# Reading a minibinder interface with a polyisoprenoid-binding protein

The target is a polyisoprenoid-binding protein, or possibly one domain of it. Its site consists largely of loops rich in aromatic side chains, with contributions from strand and helix residues.

Target sequence: MKFFPVCMLLLLCNSSLAADRYRIDPEHTATRFSYLHWGLSQQQGKFEKHSGWLELDTAAQRGTVELQIEVSSVRTGTALFDKTLLSSAFFDAERYPQILFRSTAMQFDGEQLKQVDGVLRIRDTEKPVSLKITHFHCRWMLLYLRQACGANGETTIKRSGFGMGRYAPFVSDEMALSFDIEAIRE

Starting minibinder, 66 residues: GLTVEQLWQIVQEKIAKMDKIFEKIAKSEIGSKEEKELLAELTIVFKSHMNYLARYLVAKAAEDAS

A model of the two together, with the target as the first chain:
Amino acid sequence: MKFFPVCMLLLLCNSSLAADRYRIDPEHTATRFSYLHWGLSQQQGKFEKHSGWLELDTAAQRGTVELQIEVSSVRTGTALFDKTLLSSAFFDAERYPQILFRSTAMQFDGEQLKQVDGVLRIRDTEKPVSLKITHFHCRWMLLYLRQACGANGETTIKRSGFGMGRYAPFVSDEMALSFDIEAIRE
Amino acid sequence: GLTVEQLWQIVQEKIAKMDKIFEKIAKSEIGSKEEKELLAELTIVFKSHMNYLARYLVAKAAEDAS
Repeated sequence: MKFFPVCMLLLLCNSSLAADRYRIDPEHTATRFSYLHWGLSQQQGKFEKHSGWLELDTAAQRGTVELQIEVSSVRTGTALFDKTLLSSAFFDAERYPQILFRSTAMQFDGEQLKQVDGVLRIRDTEKPVSLKITHFHCRWMLLYLRQACGANGETTIKRSGFGMGRYAPFVSDEMALSFDIEAIRE
Repeated sequence: GLTVEQLWQIVQEKIAKMDKIFEKIAKSEIGSKEEKELLAELTIVFKSHMNYLARYLVAKAAEDAS
């Protein structure tokens, strides 16, 4: 008699905590940015080092993501510009070594993730952003012997909103961001 | 008036000048008198660049339509 209530409570607790947890795969994850240079051409760079976590239950239309981006991993194709981006004129990587993103909501169409709302922190400033999810797929991967998920997301920000508006409009204030994320189930 | 080719050449000359000024800015101290003076010079060249770029784009569209 006394074991039945405890078993029922444990079963109810287990069913309410069924979200799968994934680790961001740094080998297949990138963040790209683009801007207008001299009002003439789109120029771009990327960050190459990421860490973080994804919790996801697509059947329940729920999930959370936390992403850390190492600012020192920025690459633009020229060493002088990479160094300039790390300086206090832009990211100020010595004081703010990471860009942080933390989700606050996810929007699904059925089991397909379509939008992630969250907070983006660059330097000492946090701003709400919405990521439009342009691709989303989860599948069992023989290579890993576990489930993995991939997603592509986009948003636009203004650098001035994060204290990085220096040299606008020669380097545009508006920045397009794209996130290419892969995560492997733990 | 200026031809499509002459306008494009002027745009390219402005770009080269702006690249050189920005290179000096990137090597200057943030917030210094030197940086402020270079940004003022860059602003003048940039306004001229945008004017010629706009004229080039209009002339190029007209050429392509004929």

The site includes the target's His37 to Leu40, its helical Leu80 and Thr84, and a loop from Arg166 to Val171. The binder faces it with two helices. All structures and changes in binding here come from computation, not measurement. Each variant is made from, and compared with, the current lead, initially the starting design.

## M18W

What happens when Met18, on the binder's first helix, becomes tryptophan?

Prediction: The modelled interface deteriorates. Met18 rests against target Trp38, whereas the variant has no reliable placement. The rigid indole may be too bulky for a space that suits flexible methionine.

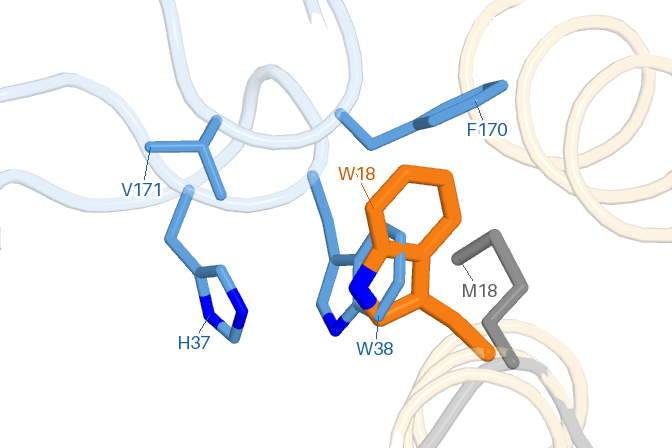
M18W is overlaid on the earlier pose near target Trp38, Phe170 and Val171, with the old side chain gray, the new one orange and target residues blue. The close-ups each come from a single predicted structure, whose polar contacts are dashed; the description keeps to bonds found in a majority of the models.

## F22M+I30P

How does the binder fare with methionine at 22 in its first helix and proline at 30 in its loop?

Prediction: Together they worsen the modelled interface. Phe22 ordinarily touches target Trp38 and Tyr167, and Ile30 meets target Ser88 and Ala89. The variant's pose is uncertain, and either the lost aromatic ring or a constrained loop could be responsible.

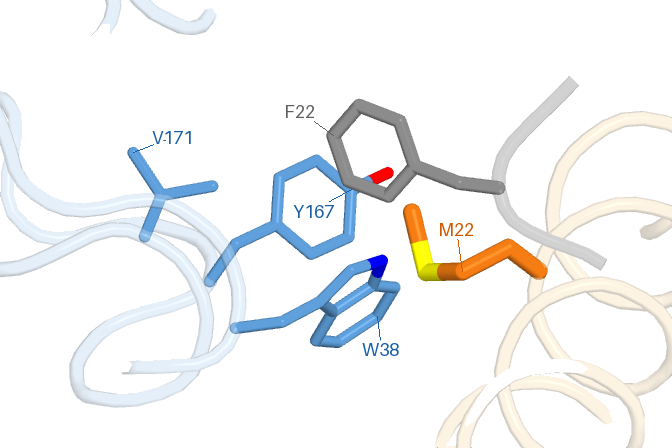
F22M is shown beside target Trp38, Tyr167 and Val171.

## I25W+L42F

Suppose each helix receives an aromatic residue, tryptophan at 25 and phenylalanine at 42?

Prediction: The modelled interface suffers. In the current lead, Ile25 lies against target Tyr167, and Leu42 against target Trp38 and Phe170. Crowding is plausible, but no dependable pose emerges, and this pair cannot separate the two effects.

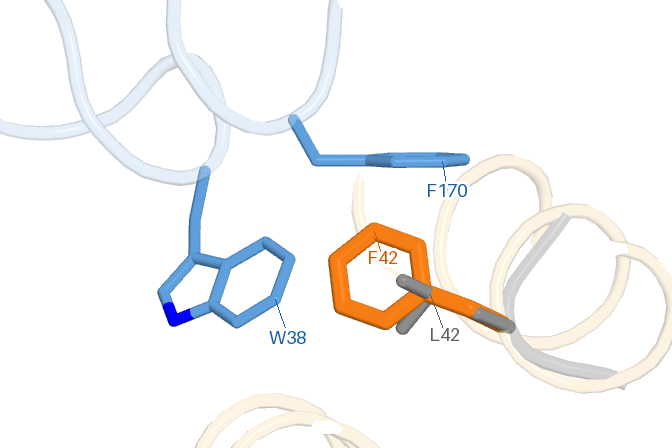
L42F is superimposed on the earlier pose beside target Trp38 and Phe170.

## E35A+F46Y

What about alanine for Glu35 and tyrosine for Phe46, both on the binder's second helix?

Prediction: This pair makes the modelled interface deteriorate. Glu35 forms a salt bridge with target Arg166 and a hydrogen bond to target Tyr167, while Phe46 contacts target Trp38, Pro169 and Phe170. Alanine can supply neither polar interaction, which may matter, although the variant's own contacts are unresolved.

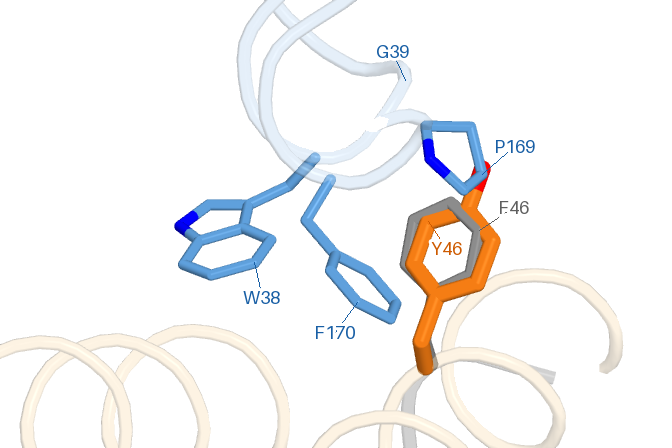
F46Y appears with target Trp38, Gly39, Pro169 and Phe170.

## D19E

Does it matter if the binder's Asp19, on the first helix, lengthens to glutamate?

Prediction: It does, and the modelled interface is poorer. Asp19 hydrogen-bonds to target Trp38; with glutamate, the binder cannot be placed with confidence. Since the charge is unchanged, the extra length probably suits that bond badly.

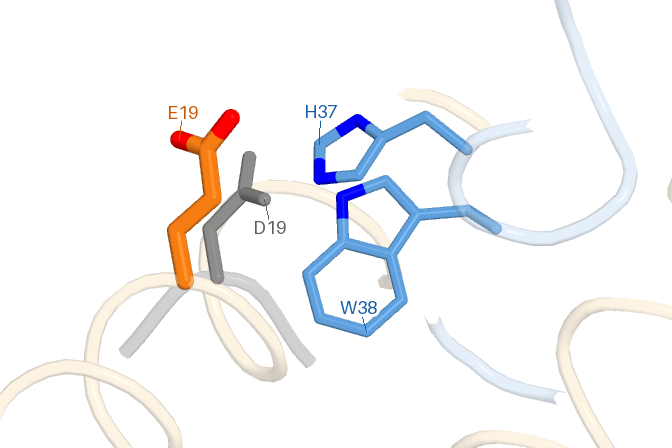
D19E is drawn next to target His37 and Trp38.

## I30Q

And if glutamine replaces Ile30 in the binder's loop?

Prediction: The modelled interface deteriorates, so the starting design remains the current lead. Isoleucine's branched hydrocarbon may fit against target Ser88 and Ala89 better than a flexible amide, though there is no trustworthy pose to confirm this.

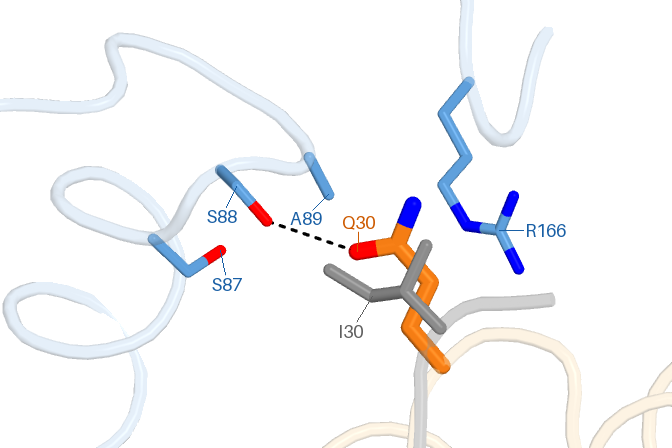
I30Q is shown near target Ser87, Ser88, Ala89 and Arg166.

## F46Y+L57R

What follows from pairing tyrosine at 46 with arginine at 57, farther along the second helix?

Prediction: The modelled interface improves, and this variant becomes the current lead. Tyr46 keeps phenylalanine's contacts with target Trp38, Pro169 and Phe170. Where Leu57 has no consistent partner, the long Arg57 donates a hydrogen bond to the backbone of target Gly39. Elsewhere, binder Trp8 gains target Leu40 and binder Ile15 gains target Trp38, while binder Ile30 leaves target Ser88.

The new bond is an attractive explanation, but neither mutation is tested alone. Notice that F46Y also belongs to the unfavorable E35A+F46Y pair.

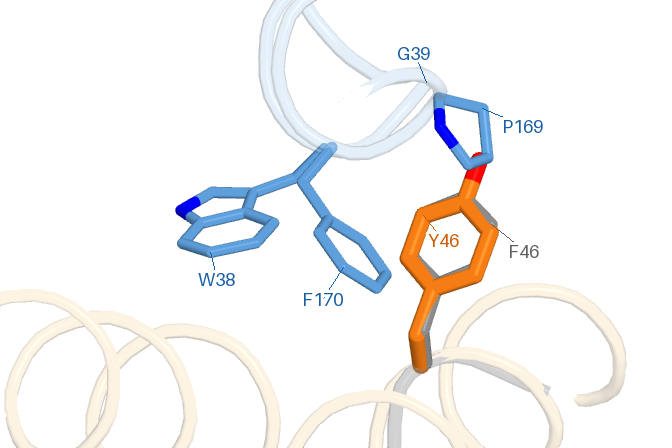
F46Y is pictured among target Trp38, Gly39, Pro169 and Phe170.

## I15V

What does shortening Ile15 to valine do on the binder's first helix?

Prediction: It improves the modelled interface and is carried forward. Ile15 touches target Trp38 and Leu40, whereas Val15 touches only Trp38. The contacts alone do not explain the gain; perhaps the smaller side chain fits with less strain.

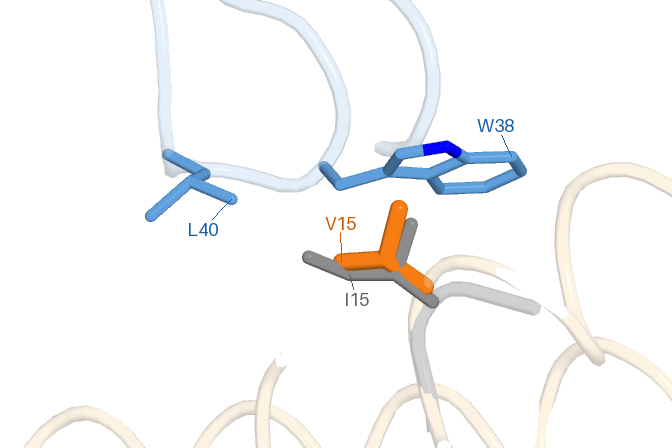
I15V is shown with target Trp38 and Leu40.

## A26L

How does leucine compare with the binder's Ala26, late in the first helix?

Prediction: With leucine the modelled interface improves, giving a new current lead. Alanine reaches only target Leu80, but leucine spans target Leu80, Thr84 and Tyr167. Binder Phe22 also picks up target Val171. Leucine seems to fill a largely nonpolar gap between the target's helix and its aromatic loop.

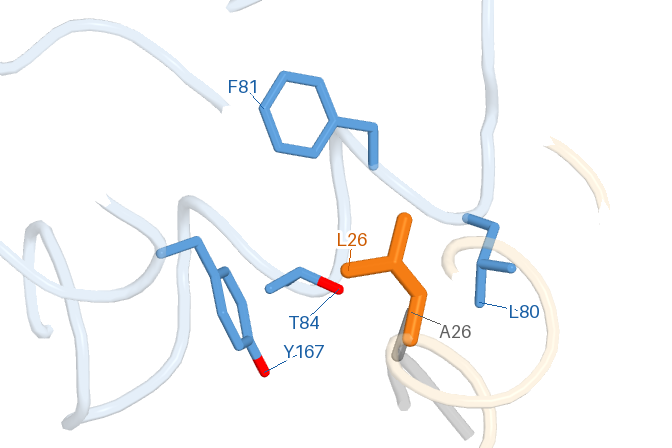
A26L appears beside target Leu80, Phe81, Thr84 and Tyr167.

## Y46L

What if leucine takes the place of Tyr46 on the binder's second helix?

Prediction: The modelled interface deteriorates sharply. Tyrosine lies against target Trp38, Pro169 and Phe170, and without it no convincing pose remains. Phenylalanine makes those same contacts, suggesting that this cluster of rings needs a broad aromatic face.

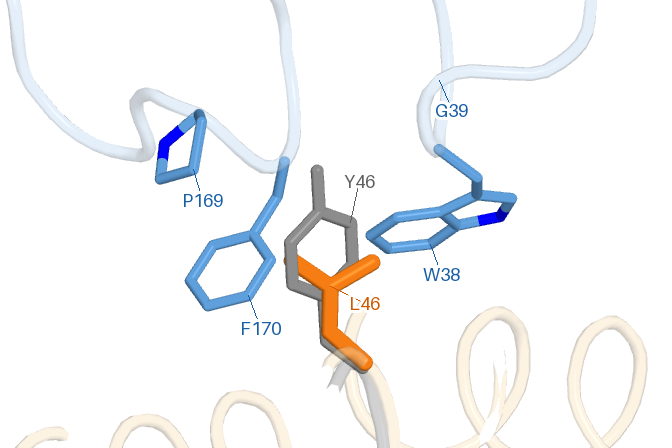
Y46L is drawn with target Trp38, Gly39, Pro169 and Phe170.

## L26I

Does exchanging the binder's Leu26 for its isomer, isoleucine, change anything?

Prediction: Yes, the modelled interface worsens. Ile26 retains target Leu80 and Thr84 but misses Tyr167, and binder Phe22 loses target Val171. Branching nearer the backbone apparently gives a shape less able to span the gap.

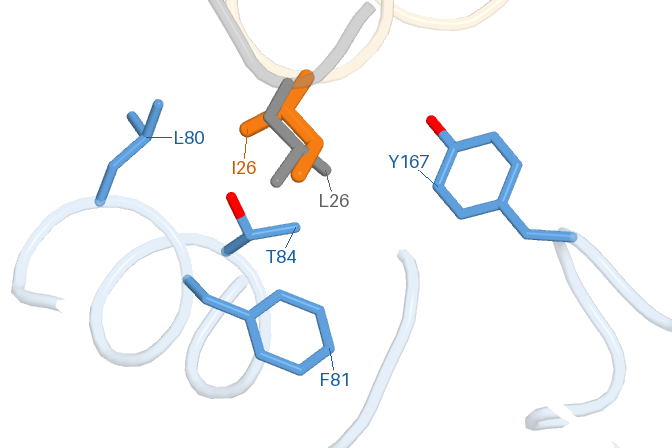
L26I is shown near target Leu80, Phe81, Thr84 and Tyr167.

## D19N

What happens when the binder's Asp19 becomes neutral asparagine?

Prediction: The modelled interface holds about level, and the current lead keeps aspartate. Both residues hydrogen-bond to target Trp38. Taken with D19E, this suggests that length matters more here than charge.

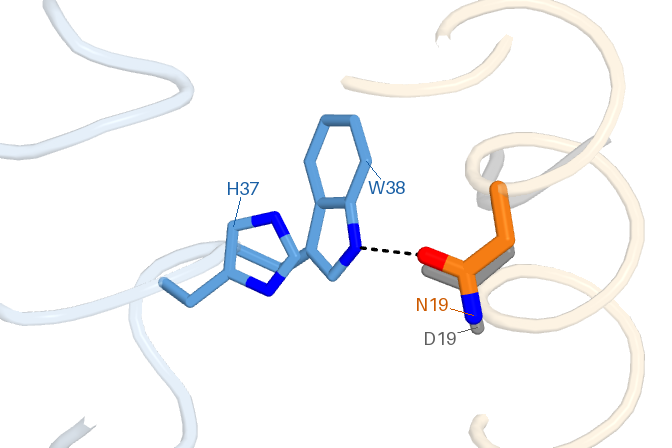
D19N is pictured beside target His37 and Trp38.

## K27T

And threonine for Lys27, near the end of the binder's first helix?

Prediction: Little changes in the modelled interface, so lysine stays. Either side chain touches target Leu80, which suggests that this contact needs neither lysine's length nor its charge.

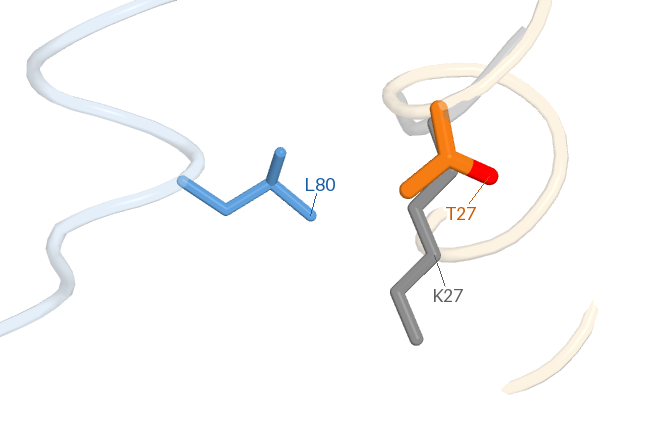
K27T appears next to target Leu80.

## I25W

How does tryptophan at binder position 25 fare on its own?

Prediction: A large deterioration of the modelled interface follows. Trp25 keeps isoleucine's contact with target Tyr167 and adds target Phe170. However, Tyr167 loses both its hydrogen bond from binder Glu35 and its packing with binder Leu39. The big ring appears to gain its contact at its neighbors' expense.

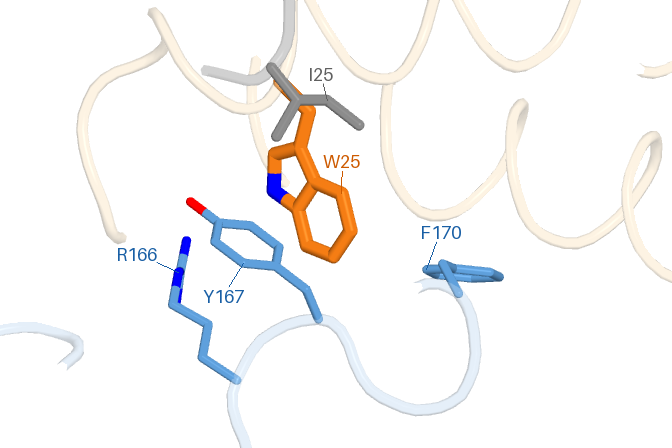
I25W is shown with target Arg166, Tyr167 and Phe170.

## V15I+H49Y

What comes of isoleucine at 15 together with tyrosine for His49 on the binder's second helix?

Prediction: The modelled interface deteriorates, and neither mutation is kept. Val15 sits against target Trp38, whereas Ile15 only grazes target Trp38 and Leu40. Tyr49 preserves histidine's packing on Trp38 and its hydrogen bond to that residue's backbone, but binder Arg57 loses its bond to target Gly39. The result agrees with the earlier preference for valine, leaving tyrosine's share unknown.

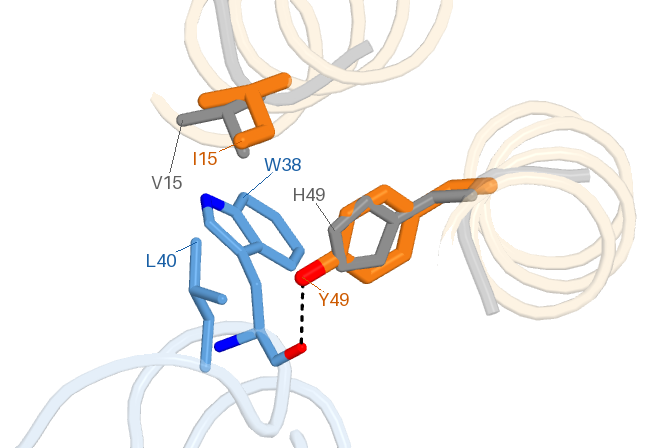
H49Y and V15I are drawn beside target Trp38 and Leu40.

## I15V+A26L+F46Y+L57R

The best design overall carries these four mutations. Its interface is confidently modelled and predicted to be far better than the starting one.

Final sequence: GLTVEQLWQIVQEKVAKMDKIFEKILKSEIGSKEEKELLAELTIVYKSHMNYLARYRVAKAAEDAS

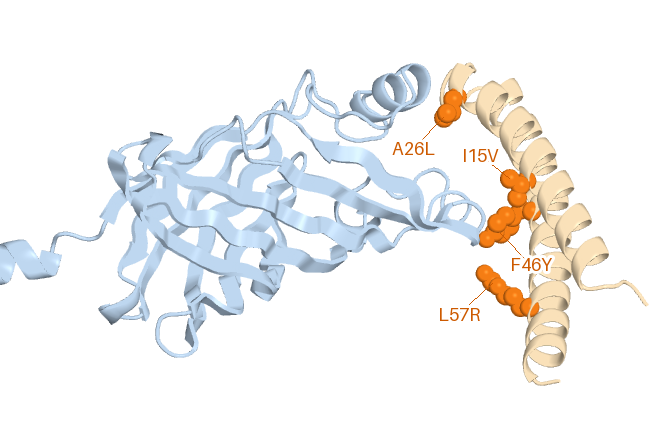
The whole final complex shows the target in pale blue, the binder in pale orange, and the side chains of I15V+A26L+F46Y+L57R as orange spheres.

So what does this target want? The predictions favor a binder that surrounds target Trp38 and Tyr167 with closely fitted, mostly nonpolar side chains. On the binder, that means an aromatic ring at 46, leucine at 26 and a small valine at 15, supported by Met18, Phe22, Ile25, Leu39 and Leu42, with Trp8 and Leu53 covering target Leu40.

The favored design also has polar anchors: a short hydrogen-bonding residue at 19, Glu35 facing target Arg166 and Tyr167, and His49 and Arg57 reaching the target's backbone. The predictions argue against tryptophan at binder position 18 or 25, glutamate at 19, isoleucine at 26, glutamine at 30 and leucine at 46.